# Mutating a minibinder against citrate lyase holo-[acyl-carrier protein] synthase

The target was citrate lyase holo-[acyl-carrier protein] synthase from Companilactobacillus.

Target sequence: MVDVFSEGIKQDIVHVLKNRDSRVMEQQMLFRNLNKHQSLVSAKLNIPGPVKNNIYLAEMFSIGLKEFLKGMDIDYQLIRDVATGPEAFVIIEGNASSVKKTAIKFEDNNELGRLFDIDVLISEGDALKPLSRSNFNEPERKCLLCGKPAKVCARSRNHSVEEMQLFINKLINRKLEFSWN

Starting binder: KRTFESISELAEYLIEKIRSGEYDLSDEGVREYIINNLFLLVDELEDLEEYKKAIAAVEQVFREHDQ

In silico complex, binder last:
């Protein structure tokens, strides 16, 4: 069993926030070429604490992303493997509502998918429009540990970063089946 | 545990605890605890300029302590 969170460069919060701006810029660049029959998928991981990426998290992202995209008609894919977390930008041909329903199901029900944050964005006129869970009468994303809405759990600081990291470490070791040294 | 409606509210709470002496910044474990509290909210909330300012305020208090 590996200790996933013992590896990787600790990020400061300012760098995480700057990367969020960079992600929005990438979405806007891709939006300019998005037609009404396409949707933009922006995928990342929700990993607690300052270690946002390492070889284990990148592998989990690759496996989970492949599972999510299975059977989809992909027109474009960009993977960014940066210190603030692995990210993907995928342009998908077809029904955007179907893609969003698949994203919600993946996030809620797939064991790896529970660590994903998958945004589905479409063109509405000349503006980029995100599809929301409420558009599909789906509840907000749930906390990994307790089942309360994730935002409520975070605002109350109901679980420590360490508790959440321990849970994720067990999940990753079970799913990735690392070789023994 | 107290619930915070914004990152600014959490940051002010943490700064108050530092300034009152309850959180001792000479202890690196206390600094890690403070940073981890901020990380709990940053990933679950919307990315707003308010958050950048709040985080900068906490970091400024760290720098003032280290002078």
């Amino acid at each position: 069993m590996v200790d996933v969170f013992s590896e990787g460069i600790k990020q400061d919060i300012v760098h995480v926030l700057k990367n969020r701006d960079s992600r929005v810029m990438e979405q806007q660049m891709l939006f300019r070429n998005l037609n009404k029959h396409q949707s933009l998928v922006s995928a990342k991981l929700n990993i607690p604490g300052p270690v946002k990426n390492n070889i284990y998290l990148a592998e989990m992202f690759s496996i989970g992303l492949k599972e999510f995209l299975k059977g989809m008609d992909i027109d474009y894919q960009l993977i960014r493997d940066v210190a603030t977390g692995p990210e993907a930008f995928v342009i998908i041909e077809g029904n955007a509502s179907s893609v969003k329903k698949t994203a919600i199901k993946f996030e809620d029900n797939n064991e790896l998918g529970r660590l994903f944050d998958i945004d589905v964005l479409i063109s509405e006129g000349d503006a980029l429009k995100p599809l929301s869970r409420s558009n599909f009468n789906e509840p907000e994303r749930k906390c990994l540990l307790c089942g309360k809405p994730a935002k409520v759990c975070a605002r109350s600081r109901n679980h420590s970063v360490e508790e959440m990291q321990l849970f994720i470490n067990k999940l990753i070791n079970r799913k990735l089946e690392f070789s023994w040294n | 545990k107290r619930t915070f409606e914004s990152i600014s509210e959490l940051a002010e709470y943490l700064i108050e605890k530092i300034r009152s002496g309850e959180y001792d910044l000479s202890d690196e474990g206390v600094r890690e605890y403070i940073i981890n509290n901020l990380f709990l909210l940053v990933d679950e909330l919307e990315d707003l300029e308010e958050y950048k300012k709040a985080i900068a305020a906490v970091e400024q208090v760290f720098r003032e302590h280290d002078q």

All structures and binding effects here were predicted by computation, not measured in experiments.

## Trial 1: lysine 1 to glutamine, asparagine 36 to aspartate

This variant was predicted to bind worse than the starting design, the first template. Binder Lys1 had rested against target Arg157 and hydrogen-bonded to its backbone, while Asn36, in helix 2, lay against target Val161. Shortening the first side chain or placing a charge beside the valine may have hurt, but the variant could not be placed reliably.

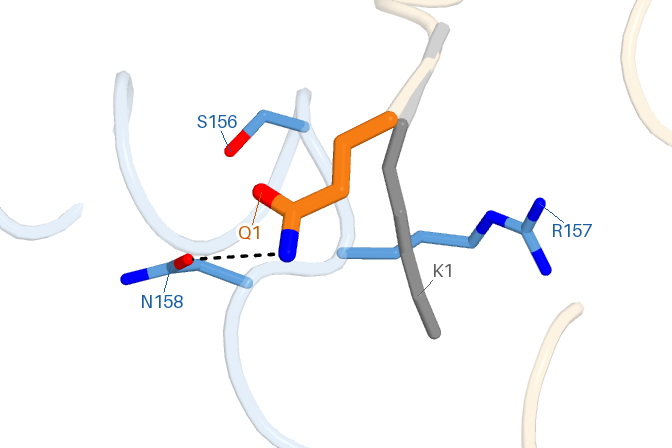
Lysine 1 to glutamine near target Ser156, Arg157 and Asn158, with the old side chain gray, the new one orange and target residues blue. These views use one predicted model apiece and draw its polar contacts as dashes; only those that persist from model to model count as bonds in the text.

## Trial 2: tyrosine 13 to phenylalanine, aspartate 43 to alanine

With these mutations, the binder was expected to underperform the template, and its pose was uncertain. Binder Tyr13, in helix 1, had only grazed target Arg157, whereas Asp43, in helix 2, had formed a salt bridge with target Lys52. Losing that charge pair seemed the likelier cause, although neither mutation was tested alone.

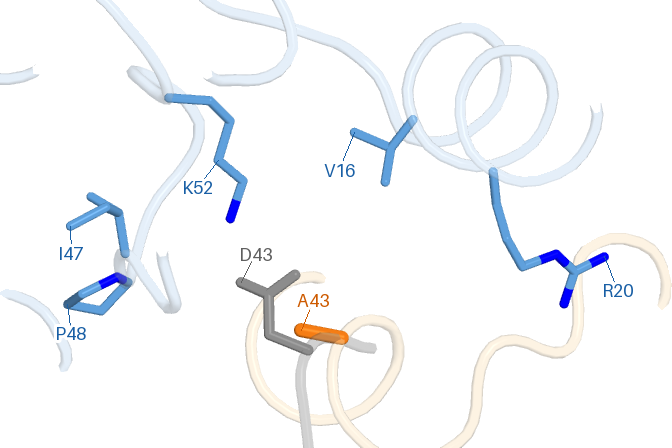
Aspartate 43 to alanine near target Val16, Arg20 and Lys52.

## Trial 3: glutamate 59 to leucine

Predicted binding was stronger, and this variant became the template. Position 59, in helix 3, only brushed target Val14 with either side chain, though nonpolar leucine plausibly suited a valine neighbor better. Elsewhere, binder Leu41 gained packing against target Ala154 and Arg155, while binder Glu5 lost its salt bridge to Arg155. The contacts did not clearly explain the gain.

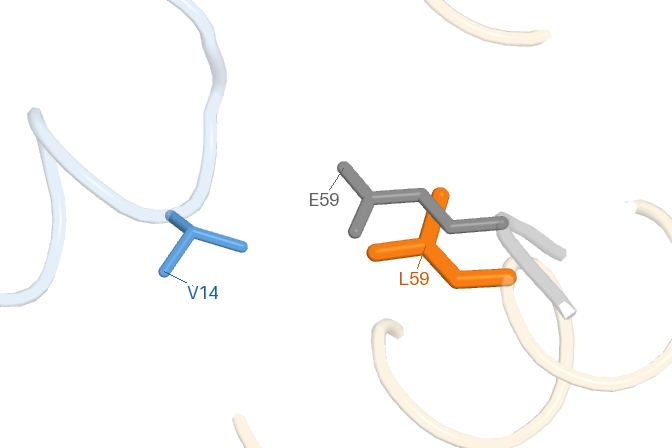
Glutamate 59 to leucine beside target Val14.

## Trial 4: tyrosine 13 to arginine

With arginine installed, the modelled binder proved far inferior and had no dependable pose. Binder Tyr13 had made little contact with target Arg157, so lost packing there was an unlikely explanation. The new positive charge may have repelled that arginine, or the ring may have supported the binder's own fold.

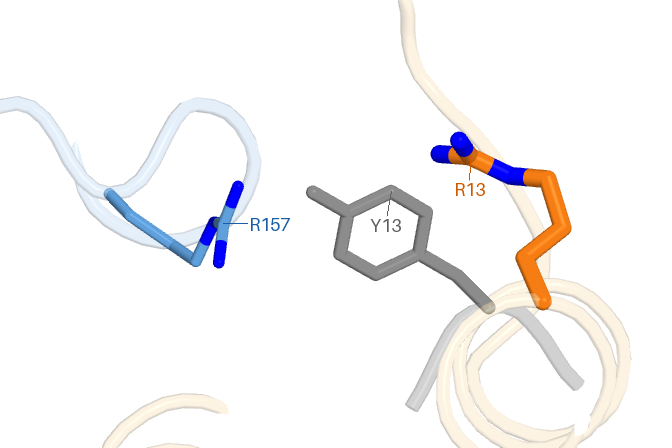
Tyrosine 13 to arginine near target Arg157, with the variant overlaid on the template's pose.

## Trial 5: threonine 3 to tryptophan, glutamate 46 to tyrosine

Checked in silico, this pair looked like a large downgrade. Both binder residues sat in loops: Thr3 against target Arg155 and Ser156, and Glu46 in a salt bridge with target Lys151. Tryptophan might have been too bulky, and tyrosine could not supply the negative charge, but no reliable structure emerged to test either idea.

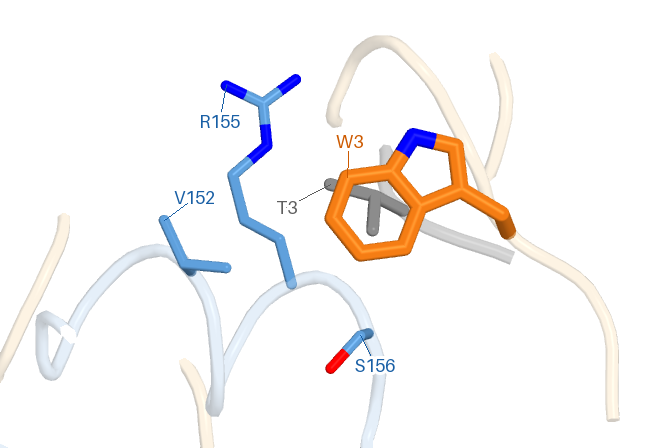
Threonine 3 to tryptophan near target Val152, Arg155 and Ser156.

## Trial 6: phenylalanine 4 to aspartate, phenylalanine 39 to isoleucine

These mutations did essentially nothing to predicted binding, and the template stayed. Binder Phe4 had leaned on target Arg157 and shared a backbone hydrogen bond with Arg155. Binder Phe39, in helix 2, had covered target Ile13, Gly49, Pro50 and Lys52. Neither replacement held a consistent contact, and the binder adopted a different pose, so the tie did not show that the rings were dispensable in the original one.

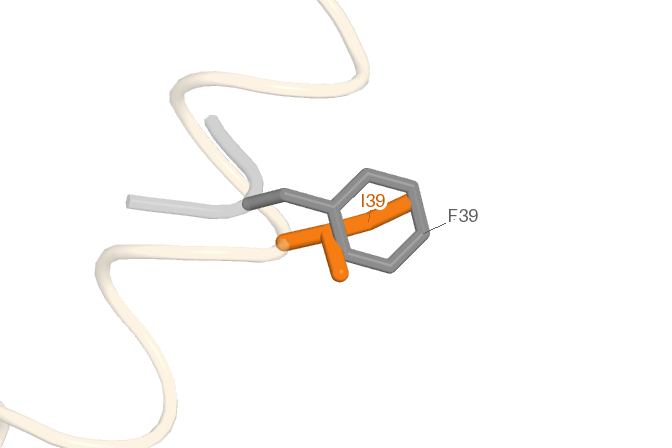
Phenylalanine 39 to isoleucine, with the template overlaid on the variant's pose and no target residue near enough to draw.

## Trial 7: arginine 2 to methionine, glutamate 46 to glutamine

This variant was predicted to bind far worse, with no trustworthy placement. Binder Arg2, in the N-terminal loop, had merely skimmed target residues 155 to 157. Glutamine kept the shape of Glu46 but removed the charge that paired with target Lys151. As in trial 5, this suggested a need for an acid there, though a second mutation clouded both comparisons.

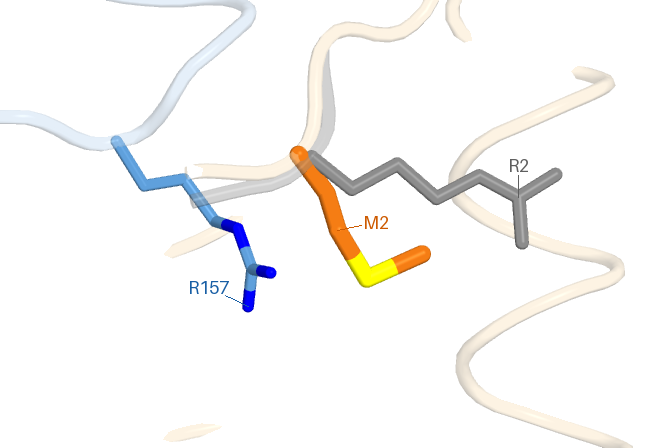
Arginine 2 to methionine near target Arg157.

## Trial 8: serine 6 to glycine, tyrosine 51 to glutamine

With this pair, the binder far outperformed the template in the prediction and replaced it. In the N-terminal loop, Gly6 lightly touched target Arg155, whereas serine had made no lasting contact. In helix 3, Tyr51 had spanned target Ile13 and Leu17, and Gln51 kept only Leu17. Binder Val42 now reached target Ile13, and Glu46 paired with target Arg155, although Glu44 lost its bridge to target Arg141. A slimmer side chain or a more flexible loop may have let the binder settle differently.

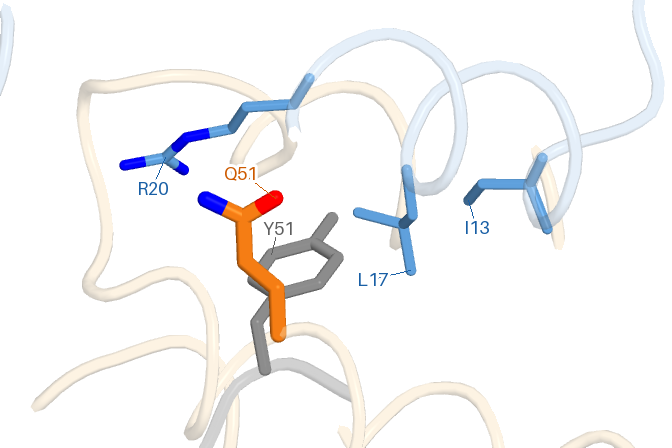
Tyrosine 51 to glutamine near target Ile13, Leu17 and Arg20.

## Trial 9: phenylalanine 39 to tryptophan, glutamate 46 to aspartate

Computed binding was stronger than for the template, and both mutations were carried forward. Binder Trp39 kept the phenylalanine's partners and added target Gln11, Asp12 and Val16, as though its larger ring filled the site more fully. The shorter Asp46 retained a backbone hydrogen bond to target Arg20, while its salt bridge moved from target Arg155 to Lys151. Binder Glu44 also regained target Arg141. Either mutation could have driven the gain.

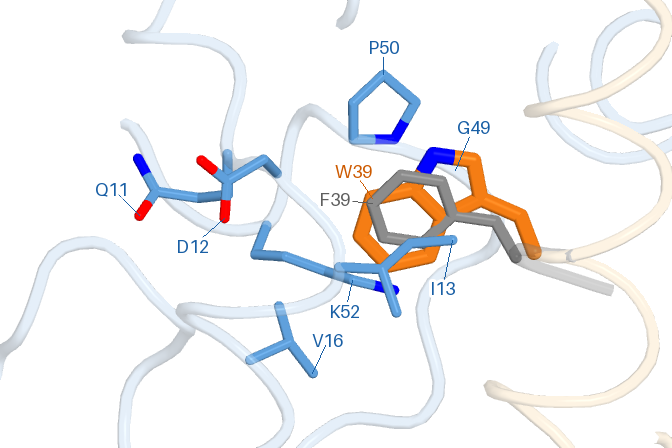
Phenylalanine 39 to tryptophan among target Gln11, Asp12, Ile13, Val16, Gly49, Pro50 and Lys52.

## Trial 10: aspartate 46 to serine, lysine 52 to isoleucine

With these installed, the design was predicted to be a far inferior binder, and its position was unresolved. Each mutation removed one side of a salt bridge: binder Asp46 had paired with target Lys151, and binder Lys52, in helix 3, with target Asp21. Losing one or both probably accounted for the drop.

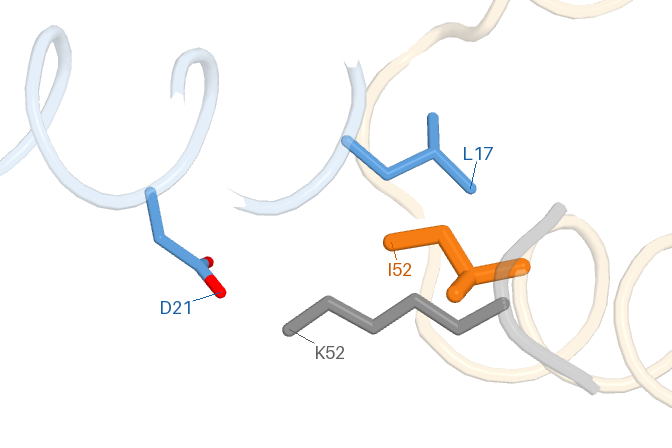
Binder lysine 52 to isoleucine near target Leu17 and Asp21, overlaid on the template's pose.

## Trial 11: leucine 45 to tryptophan, isoleucine 55 to leucine

In silico, this looked like a steep downgrade. Binder loop residue Leu45 had lain against target Lys151, but tryptophan found no stable partner. In helix 3, Leu55 kept target Ile13 but traded Leu17 for Val14. Both replacements were hydrophobic, which suggested a problem of shape.

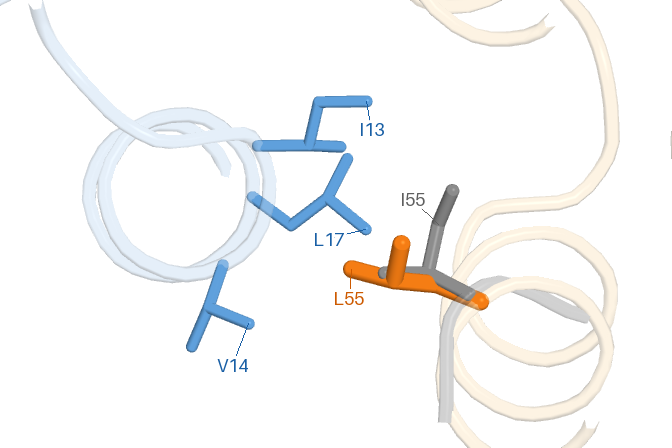
Isoleucine 55 to leucine near target Ile13, Val14 and Leu17.

## Trial 12: valine 42 to aspartate, leucine 45 to glutamine

These mutations sharply reduced predicted binding. Binder Val42, in helix 2, had contacted target Ile13. Aspartate instead paired with target Lys52, and binder Asp43 lost both its bridge to that lysine and its hydrogen bond to target Gly49. Gln45 still rested on target Lys151. The new salt bridge apparently just displaced an existing one, at the cost of nonpolar packing.

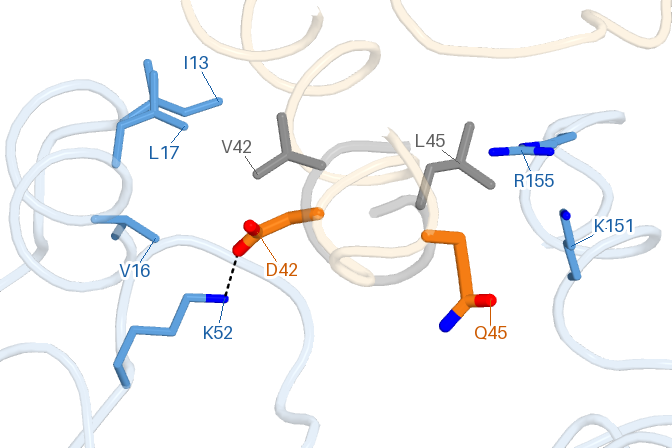
Valine 42 to aspartate and leucine 45 to glutamine, with target Ile13, Lys52 and Lys151.

## Trial 13: leucine 10 to tyrosine

This variant was expected to bind about as well as the template and was not kept. In helix 1, tyrosine packed against target Arg157, which leucine had scarcely reached. However, binder Asn37 lost its hydrogen bond to that arginine, and Asn36 left target Val161, so gains and losses may have cancelled.

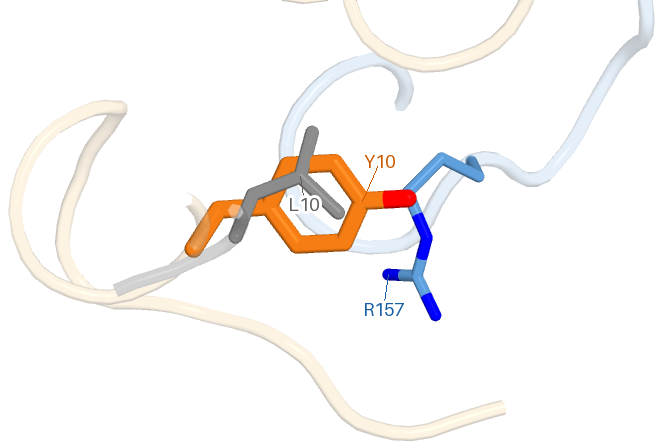
Leucine 10 to tyrosine beside target Arg157.

## Trial 14: glutamate 44 to lysine, aspartate 46 to serine

With this pair, the modelled binder fell far short of the template. Binder Glu44, in helix 2, had hydrogen-bonded to target Asn46, paired with Arg141 and touched Ala154; lysine held none of these. Binder Ser46 lost the bridge to target Lys151 and only grazed Arg20. Reversing one charge and removing another probably suited this basic surface poorly.

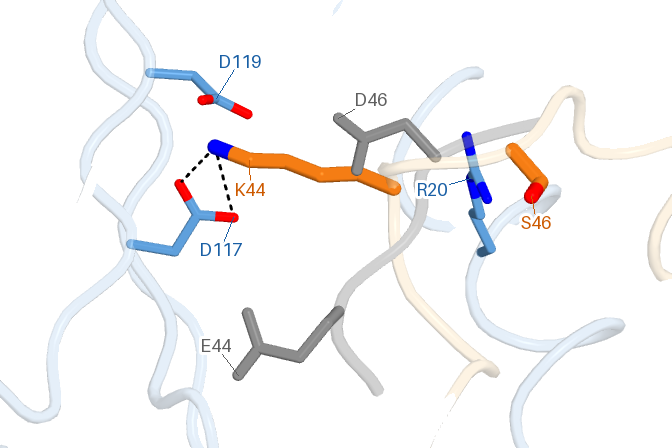
Glutamate 44 to lysine and aspartate 46 to serine, with target Arg20, Asp117 and Asp119 and the template overlaid on the variant's pose.

## Trial 15: arginine 2 to glutamate, phenylalanine 4 to tryptophan

Predicted binding was weaker than for the template. Binder Glu2 remained peripheral, forming no salt bridge with the nearby target arginines, and Trp4 reproduced the phenylalanine's contacts. Their neighbors Lys1 and Thr3 lost packing against target Arg157 and Ser156, respectively, perhaps because the loop had shifted.

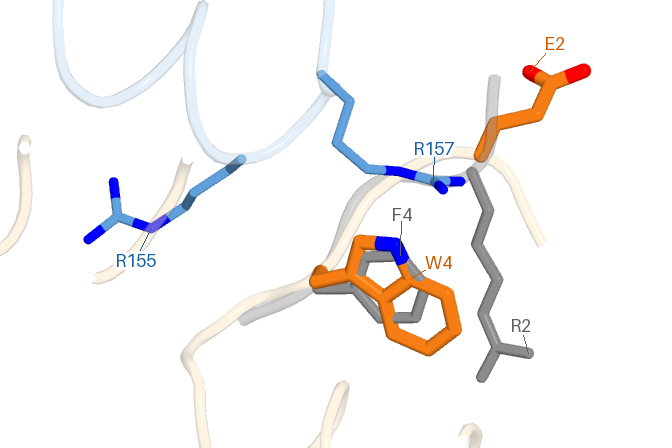
Arginine 2 to glutamate and phenylalanine 4 to tryptophan near target Arg155 and Arg157.

## Trial 16: glutamine 51 to tyrosine

With tyrosine restored, the binder proved inferior in the prediction. Binder Gln51 had touched target Leu17 and hydrogen-bonded to Arg20. Tyrosine gave up that bond and reached target Ile13, while binder Val42 lost Ile13 and Asp43 lost target Gly49 and Lys52. The ring may have crowded helix 2 away. This single reversal supported a role for Gln51 in trial 8, leaving the contribution of Gly6 unknown.

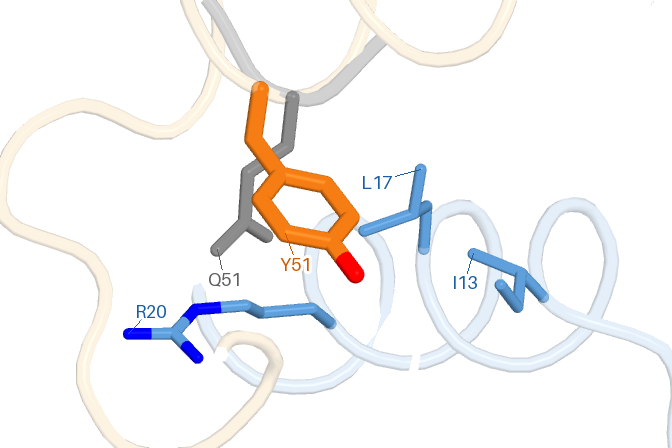
Glutamine 51 to tyrosine near target Ile13, Leu17 and Arg20.

## The final design

The best design was the trial 9 variant, predicted to bind far better than the start. It carried serine 6 to glycine, phenylalanine 39 to tryptophan, glutamate 46 to aspartate, tyrosine 51 to glutamine and glutamate 59 to leucine.

Final binder: KRTFEGISELAEYLIEKIRSGEYDLSDEGVREYIINNLWLLVDELDDLEEQKKAIAAVLQVFREHDQ

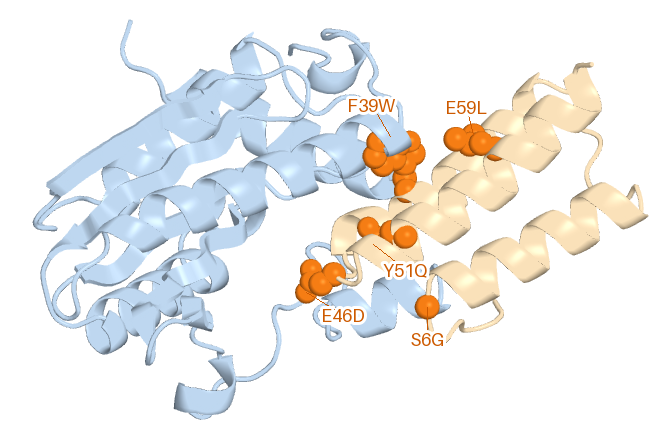
The final complex, with the target pale blue, the binder pale orange and side chains that differ from the start as orange spheres.

## What this target wants from a binder

The predictions favored closely fitted nonpolar side chains around target Ile13 and Leu17: binder Trp39, Val42, Leu48 and Ile55. Nearby, glutamine beat tyrosine at binder position 51, and leucine beat glutamate at 59. Those two preferences rested on single mutations, whereas most others were inferred from pairs or contacts.

Around that patch, they favored complementary charges: binder Asp43, Glu44 and Asp46 facing target Lys52, Arg141 and Lys151, and binder Lys52 facing target Asp21. The binder's N-terminal loop, Asn37 and Leu40 held the target segment from Arg155 to Val161.

They disfavored variants that removed those charges, put an acid at binder position 42 or arginine at 13, or introduced tryptophan at loop positions 3, 4 or 45.